User: What surface does this nanobody cover on its target, a bacterial phytanoyl-CoA dioxygenase family protein?

Target: MGMISDSDVSQFDQLGYFITDVVIERDRLLAVRQEFDRLYHEGIEEAKSSGNLDNVKAAEGRRSYGEVHKKSQIVSDFVKSGIYLEACQKLIGADADLYWNQAAVKPPKIGKTFNWHQDSGYTETVPLAYITCWTAVSDSNLENGCIWIRPKSHQYGVFPHHQEDENDQVYAGLTAETSQVKELESAIPVEMKAGQVAIFSSLLLHMSGPNTSSCHYRHGFVPQYHVPGVILKKNNQLIGDQIPVLRANKKVD

Starting nanobody: QVQLQESGGGLVQAGGSLRLSCTTSGFTFSTYVMSWFRQAPGEEREFVGAISRRDGSTDYADSVKGRFTISRDNAKNTFYLQMNSLKTEDTAVYYCAAVRLGARRSTEGINYWGQGTQVTVSS

Here is the predicted structure of the unmutated complex.
């Protein structure tokens, strides 16, 4: 019996998501957090060497960044962890690639809202849907800026998205336009202990609230997986990291 | 070679019943959500109902709730639509569809489509 049950897969089908038990060891999570800290400090030092004060200010505020696997062997190994391979096997199929990955760190006191969106709203792919494995690297709760979801929102395809500019309360990003669907389910918070994974459709509406805690970082790691050969809809070009993780139901080292 | 083949369509009087079948091959049937869609002349394809891949839970469009029943037989790789109390508004080509991720109520993201079977409900 694996980490993902038949009931979990049915919940994914019906509600667009499920949450695992704690399936990642504490030592692995600590190693990943240390890599996030290393990359953050390296980014600040690189910005200082540029001589551009605007770059330094941007780097000091940046706690979220993509393609972490290219900058860390620990994270490169981590994206092939058993939970992610099982998610690919049960939700995608025998062949799967890493599509994207990012650190999603929200600092205490100053961490802002990321407004409602679908991951597919940022990048429309063919085939359309993929999976997001939002991993609690540290505890994630209402106080420190956990994610929120709208159950069943994955069933309507891609909503239109508009650009939202950064302000004191909200990070810049794309925000879903949902007026076409009159009876969306109420939003629910996804509180998780470190080592749990929220696995959801790229079509699921989600957001995260502010980090209002006095001292607790919220560390998330967000790898995303797709069938091989995914293309960008608007130009028919291959897109994503295209790093094999499964072939013929076997891990690719 | 993925194949989805609908059968059981035909002409029926209003108030009657009809049972559609969708036989499948070329993919692992038990790992897909199966959906029925329909298309009336001049209209877009619309969702009719779906059944989950594992526990058999079902979902229906409001227009057919209480009249239509979906079931699946994983041993036969076959998916069914039982249509009761048919109305002239149910006249359409009915398509079966297989979807693995996401938008089972939308034509976006459907992995495989059948060829369709005509259902005609006369008054």
């Amino acid at each position: 019996m694996g980490m993902i049950s038949d009931s979990d897969v049915s919940q994914f089908d019906q509600l667009g998501y499920f949450i695992t038990d704690v399936v990642i060891e504490r030592d692995r999570l600590l190693a990943v957090r240390q890599e996030f800290d290393r990359l953050y400090h390296e980014g600040i030092e690189e910005a200082k060497s540029s001589g551009n004060l605007d770059n330094v200010k941007a780097a000091e505020g940046r706690r979220s960044y993509g393609e972490v696997h290219k900058k860390s062997q620990i994270v490169s190994d981590f994206v092939k962890s058993g939970i992610y391979l099982e998610a690919c096997q049960k939700l995608i199929g025998a062949d799967a690639d890493l599509y994207w990955n990012q650190a999603a760190v929200k600092p205490p006191k100053i961490g802002k809202t990321f407004n409602w969106h679908q991951d597919s709203g940022y990048t429309e792919t063919v085939p359309l849907a993929y999976i997001t494995c939002w991993t609690a690297v540290s505890d994630s709760n209402l106080e420190n800026g956990c994610i929120w979801i709208r159950p069943k929102s994955h069933q309507y395809g891609v909503f239109p998205h508009h650009q939202e500019d950064e302000n004191d309360q909200v990070y810049a990003g794309l925000t879903a336009e949902t007026s076409q669907v009159k009876e969306l389910e109420s939003a629910i918070p996804v509180e998780m202990k470190a080592g749990q994974v929220a696995i959801f459709s790229s079509l699921l509406l989600h957001m995260s609230g502010p980090n209002t805690s006095s001292c607790h970082y919220r560390h998330g790691f967000v790898p995303q997986y797709h069938v091989p050969g995914v293309i960008l809809k608007k130009n028919n070009q291959l897109i994503g990291d295209q790093i094999p993780v499964l072939r013929a139901n076997k891990k690719v080292d | 070679q993925v194949q989805l083949q609908e059968s059981g369509g035909g002409l029926v009087q209003a108030g009657g019943s009809l049972r559609l079948s969708c036989t499948t091959s070329g993919f692992t049937f038990s790992t897909y959500v199966m959906s029925w869609f329909r298309q009336a002349p001049g209209e877009e394809r619309e969702f009719v109902g779906a059944i989950s891949r594992r526990d058999g839970s079902t979902d229906y469009a409001d227009s057919v709730k209480g009249r239509f029943t979906i079931s699946r037989d994983n041993a036969k790789n076959t998916f069914y639509l039982q249509m009761n109390s048919l109305k002239t508004e149910d006249t359409a080509v009915y398509y079966c569809a297989a979807v693995r991720l996401g938008a089972r109520r939308s034509t976006e993201g459907i992995n495989y489509w059948g060829q369709g079977t005509q259902v005609t409900v006369s008054s």

Reply: The modelled site spans helices, neighbouring loops and a few strand residues. All structures and binding effects here are predicted, not measured. Numbering runs sequentially along each chain, without an antibody scheme.

User: The first step swaps arginine 53 to glutamine in CDR2 and leucine 101 to phenylalanine in CDR3. Upgrade or downgrade?

Reply: A predicted downgrade. Neither design docks reliably, so contacts cannot explain it. The start remains the current lead.

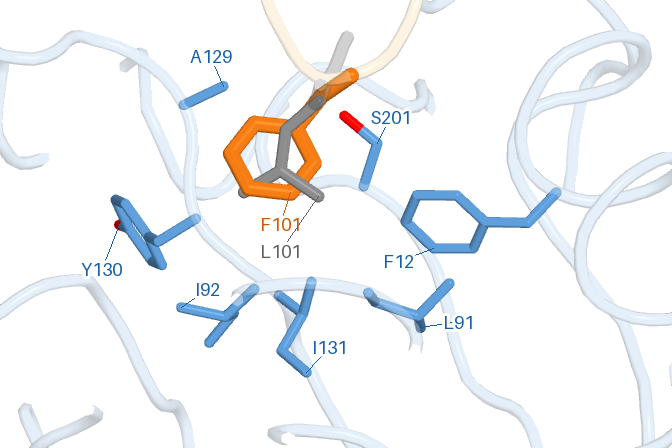
Leucine 101 to phenylalanine, old side chain gray and new orange, with target residues including Phe12, Leu91 and Tyr130 in blue. Each close-up shows one of several predicted models, with close polar atoms joined by dashes; only those that persist from model to model count as bonds in the text.

User: Would arginine 104 to tyrosine plus glycine 109 to tyrosine, both in CDR3, beat the current lead?

Reply: Probably not; they are predicted to be even. The placement stays uncertain, and neither swap is kept.

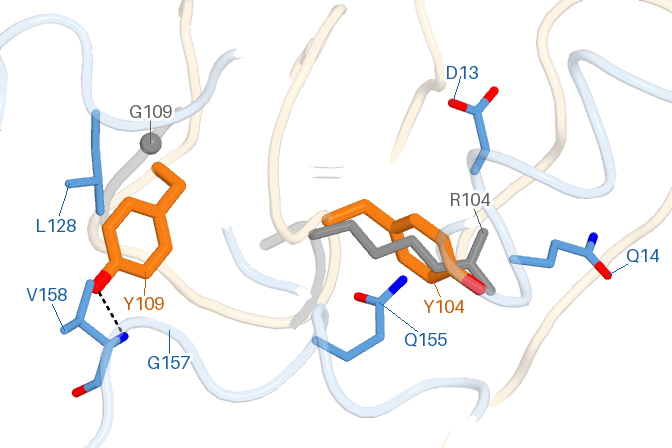
Arginine 104 to tyrosine and glycine 109 to tyrosine, with target Asp13, Leu128 and Gln155.

User: Does serine 57 to threonine in CDR2, with arginine 104 to tyrosine, cost any binding?

Reply: No, it gains predicted binding and becomes the current lead. A credible pose appears: Thr57 touches target Gln14, while Tyr104 lies against target Asp13 and Gln14 and hydrogen-bonds to Gln155. These contacts may steady both loops, but neither swap earns sole credit.

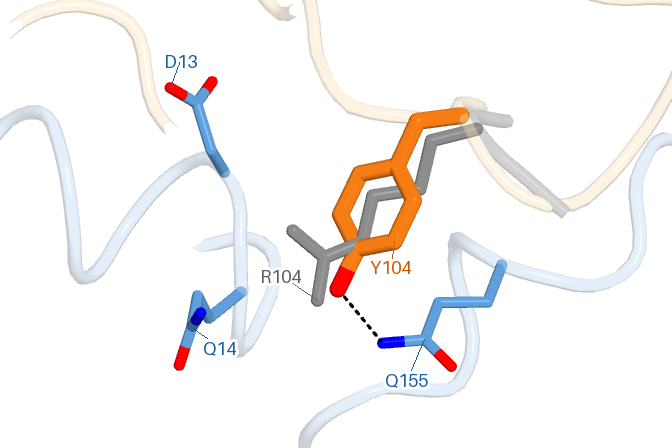
Arginine 104 to tyrosine, with target Asp13, Gln14 and Gln155.

User: CDR3's Arg105 touches and hydrogen-bonds to target Gln155. Is arginine 105 to glycine a help or a hindrance?

Reply: Neither, by prediction, so arginine stays. Glycine bonds to the same glutamine through its backbone, suggesting the side chain is dispensable.

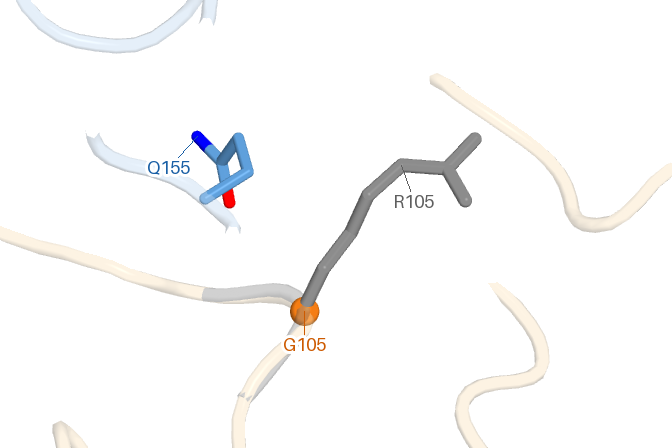
Arginine 105 to glycine, with target Gln155.

User: Leu101 nestles among target Phe12, Leu91, Ile92, Ala129, Tyr130 and Ile131. Its backbone bonds to target Ser201, and Gly102's to target His154. Do leucine 101 to asparagine and glycine 102 to arginine push affinity up or down?

Reply: Sharply down in the prediction, with no dependable pose. A polar group in a greasy pocket, crowding next door, or both could be responsible.

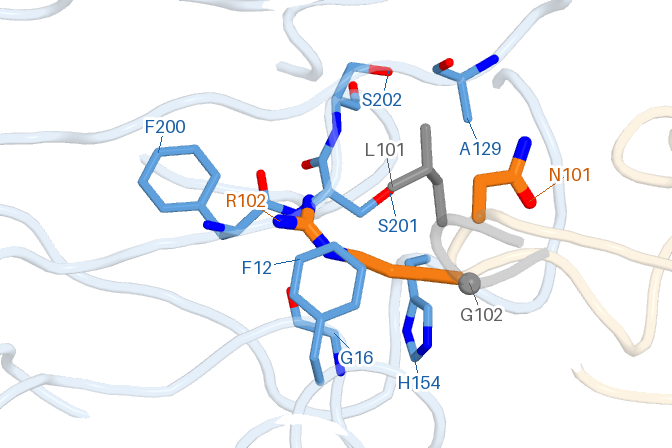
Leucine 101 to asparagine and glycine 102 to arginine, overlaid on the earlier pose, with target Phe12, His154 and Ser201.

User: CDR1's Val33 touches target Asp13. Does valine 33 to alanine, with glycine 102 to serine, improve binding?

Reply: No, predicted binding is worse. The placement becomes uncertain, and the two effects cannot be separated.

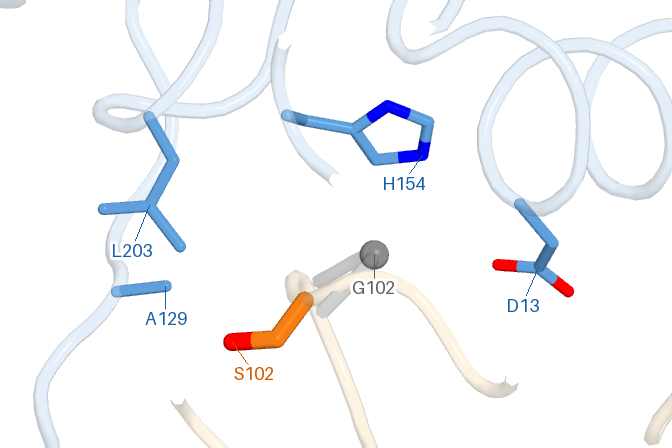
Glycine 102 to serine, with target Ala129, His154 and Leu203.

User: Arg53 touches target Val9 and Leu91, forms a salt bridge with Asp13, and bonds to the Lys90 and Leu91 backbones. Is arginine 53 to phenylalanine an upgrade or a downgrade?

Reply: A large predicted downgrade. No convincing pose remains, probably because phenylalanine supplies neither the charge nor the hydrogen bonds.

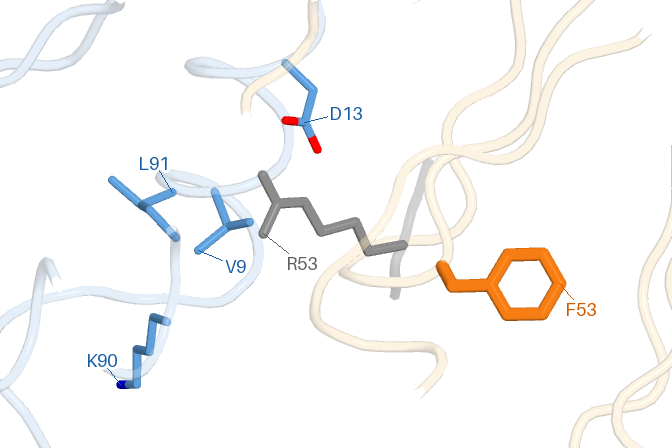
Arginine 53 to phenylalanine, overlaid on the earlier pose, with target Val9, Asp13, Lys90 and Leu91.

User: CDR3's Arg100 touches target Ile92 and bonds to its backbone. Would arginine 100 to leucine beat the current lead?

Reply: Most likely, yes; predicted binding improves, and the swap is kept. Leucine rests on target Ile92, plausibly a better hydrophobic match. Binder Arg54 also gains contact with target Val9 and Lys90, taking over Arg53's bond to that lysine's backbone.

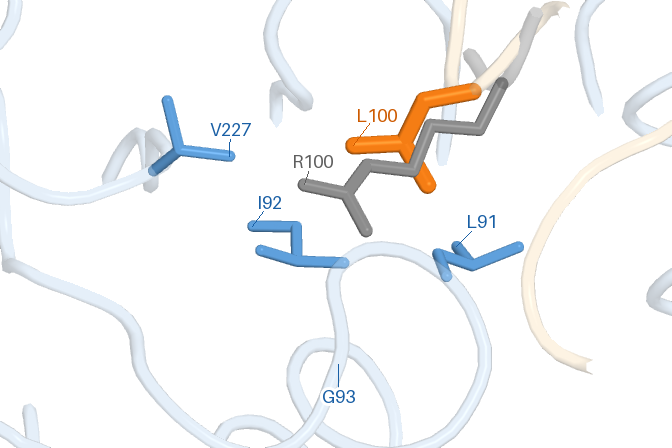
Arginine 100 to leucine, with target Leu91, Ile92 and Val227.

User: Gly102 now only grazes target Ala129, His154 and Leu203. Does glycine 102 to isoleucine cost anything?

Reply: Yes, much predicted binding is lost. Isoleucine does reach target Leu203, but the loop probably needs glycine's small size or backbone freedom.

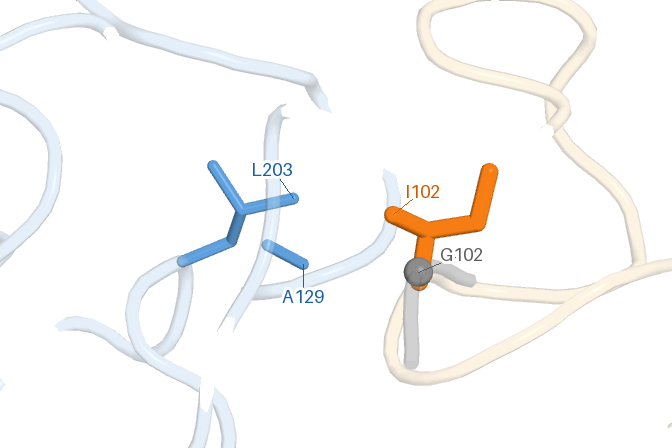
Glycine 102 to isoleucine, with target Ala129 and Leu203.

User: CDR2's Arg54 lies against target Asp6, Val9 and Lys90. What is your verdict on arginine 54 to valine?

Reply: A predicted help, and it carries forward. Valine gives up target Lys90 but keeps Asp6 and Val9, so a compact nonpolar group may suit this helix face.

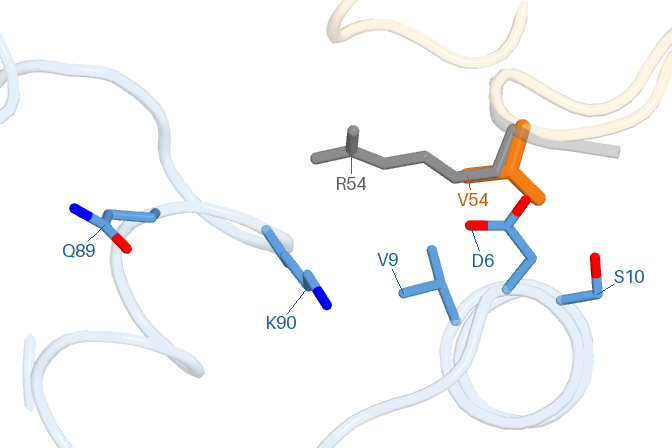
Arginine 54 to valine, with target Asp6, Val9 and Lys90.

User: Gly109 just brushes target Leu128. Do glycine 102 to arginine and glycine 109 to arginine move affinity up or down?

Reply: Far down, as computed, leaving no trustworthy pose. Either long, charged side chain could disrupt the fit of CDR3.

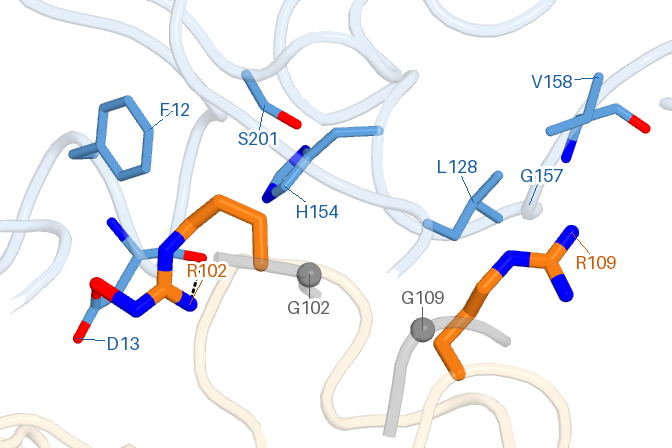
Glycine 102 to arginine and glycine 109 to arginine, with target Leu128, His154 and Gly157.

User: CDR3's Val99 has no consistent target contact. Does valine 99 to glutamate make binding better?

Reply: No, predicted binding is far worse, and docking turns unreliable. Contacts do not explain this; valine may support the loop's own shape.

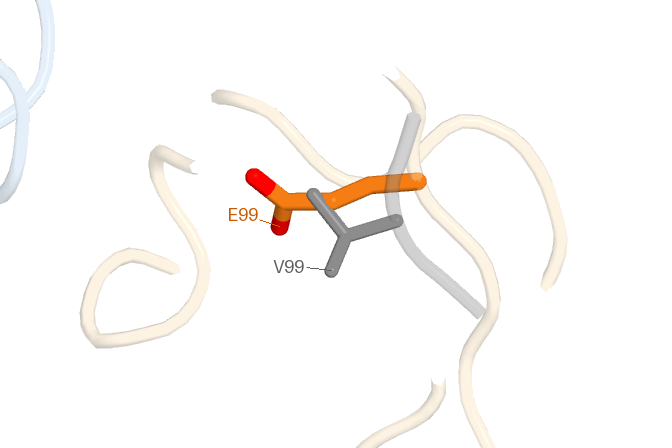
Valine 99 to glutamate, with no target residue near enough to draw.

User: Val54 touches target Asp6 and Val9; CDR3's Ser106 touches target Gln155 and bonds to its backbone. Is valine 54 to tyrosine with serine 106 to tyrosine an upgrade or a downgrade?

Reply: A predicted downgrade. Tyr54 keeps those contacts and bonds to target Lys90's backbone, while Tyr106 meets target Leu128, Tyr156 and Gly157. Contacts shift elsewhere in CDR3, so the bulk may disturb its seating, though either swap could be responsible.

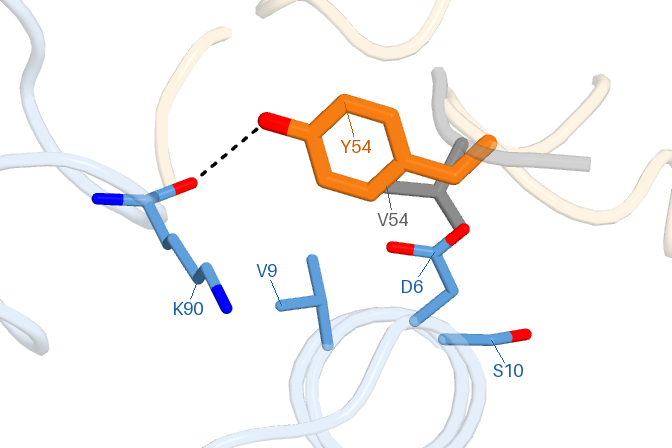
Valine 54 to tyrosine, with target Asp6, Val9 and Lys90.

User: Would glycine 109 to lysine alone, beside target Leu128, beat the current lead?

Reply: Probably not; it is predicted to fall far short. Lysine presses on target Leu128 and Gly157, but binder Ala103 loses target His154 and binder Tyr104 loses target Asp13. The added side chain may displace the loop.

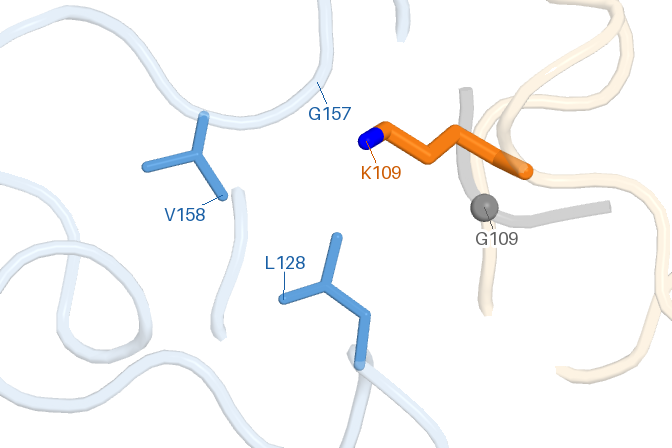
Glycine 109 to lysine, with target Leu128, Gly157 and Val158.

User: Arg53 still engages target Val9, Asp13 and Leu91. Does arginine 53 to lysine cost anything?

Reply: Yes, a great deal of predicted binding. Lysine keeps the salt bridge but loses both the packing and the backbone bond with target Leu91. Charge alone seems insufficient without arginine's broad, hydrogen-bonding tip.

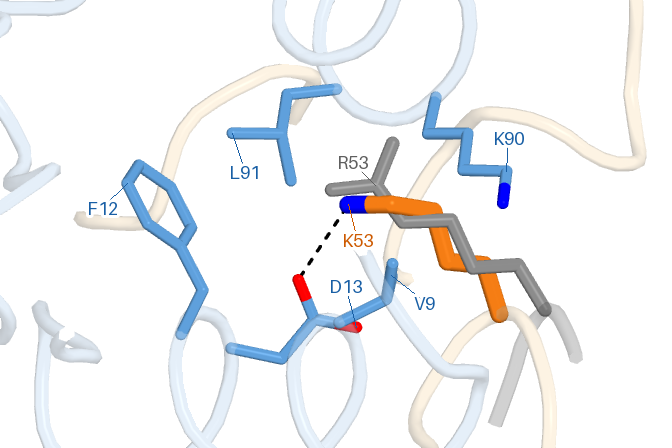
Arginine 53 to lysine, with target Val9, Asp13 and Leu91.

User: CDR3's Glu108 rests against target Tyr156 and Gly157. Is glutamate 108 to glutamine a help or a hindrance?

Reply: A predicted help, making this the current lead. Glutamine keeps target Gly157 and bonds to Val158's backbone, perhaps because its amide can donate a hydrogen bond. The binder backbone also gains bonds to target His154 and Gln155, while losing one to Ser201.

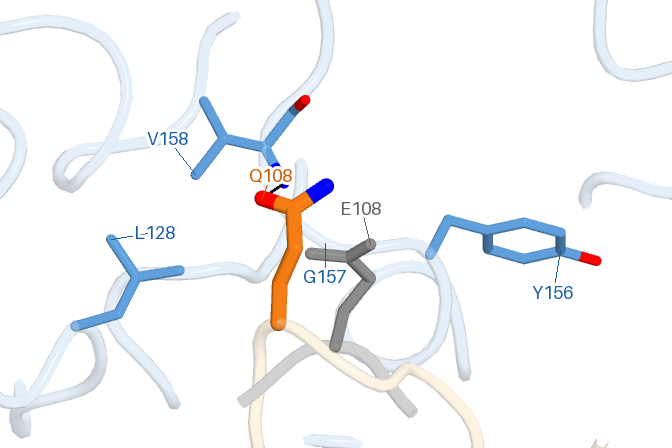
Glutamate 108 to glutamine, with target Tyr156, Gly157 and Val158.

User: Gly102's backbone now bonds to target His154 and Gln155, and binder Tyr104 touches and bonds to that glutamine. Do glycine 102 to tyrosine and tyrosine 104 to glycine push affinity up or down?

Reply: Steeply down, by prediction. Tyr102 meets target Asp13, Gly104 scarcely reaches target Gln155, and binder Arg105 lets go of it. Losing the backbone bonds probably matters, although the swaps are not separated.

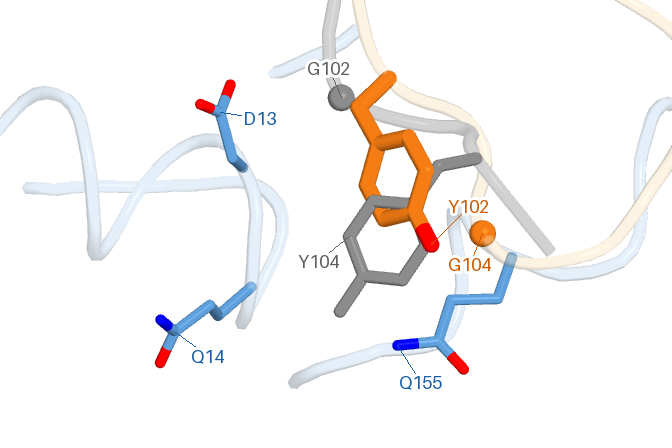
Glycine 102 to tyrosine and tyrosine 104 to glycine, with target Asp13, Gln14 and Gln155.

User: Which design ranks best overall?

Reply: The one combining arginine 54 to valine, serine 57 to threonine, arginine 100 to leucine, arginine 104 to tyrosine and glutamate 108 to glutamine. It is predicted to bind far better than the start, with a confidently modelled interface.

Its sequence: QVQLQESGGGLVQAGGSLRLSCTTSGFTFSTYVMSWFRQAPGEEREFVGAISRVDGTTDYADSVKGRFTISRDNAKNTFYLQMNSLKTEDTAVYYCAAVLLGAYRSTQGINYWGQGTQVTVSS

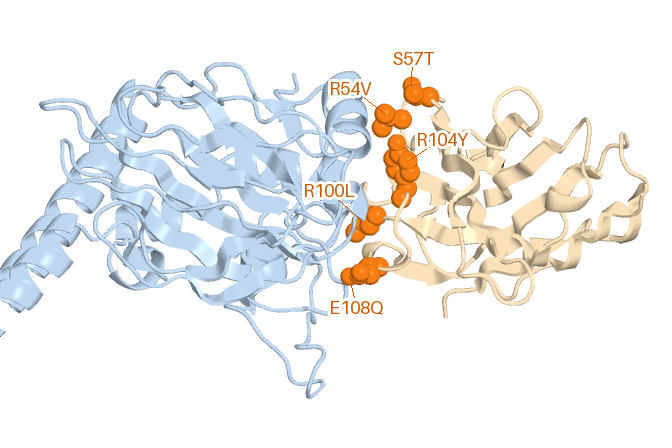
The final complex, target pale blue and binder pale orange, with side chains that differ from the start as orange spheres.

User: What does this target want from a binder?

Reply: The predictions favor arginine at 53, linking target Asp13 to the Leu91 backbone, and leucine at 101, in the pocket around target Phe12, Leu91 and Tyr130. They also favor nonpolar Val54 against target Val9, Leu100 against target Ile92, and neutral Gln108 beside target Val158. Binder residues 102, 104 and 105 hold target Gln155 through their backbones, and binder Thr57 and Tyr104 are supported only as a pair.

They argue against replacing Arg53, even with lysine, adding bulk at binder glycines 102 and 109, or putting glutamate at 99.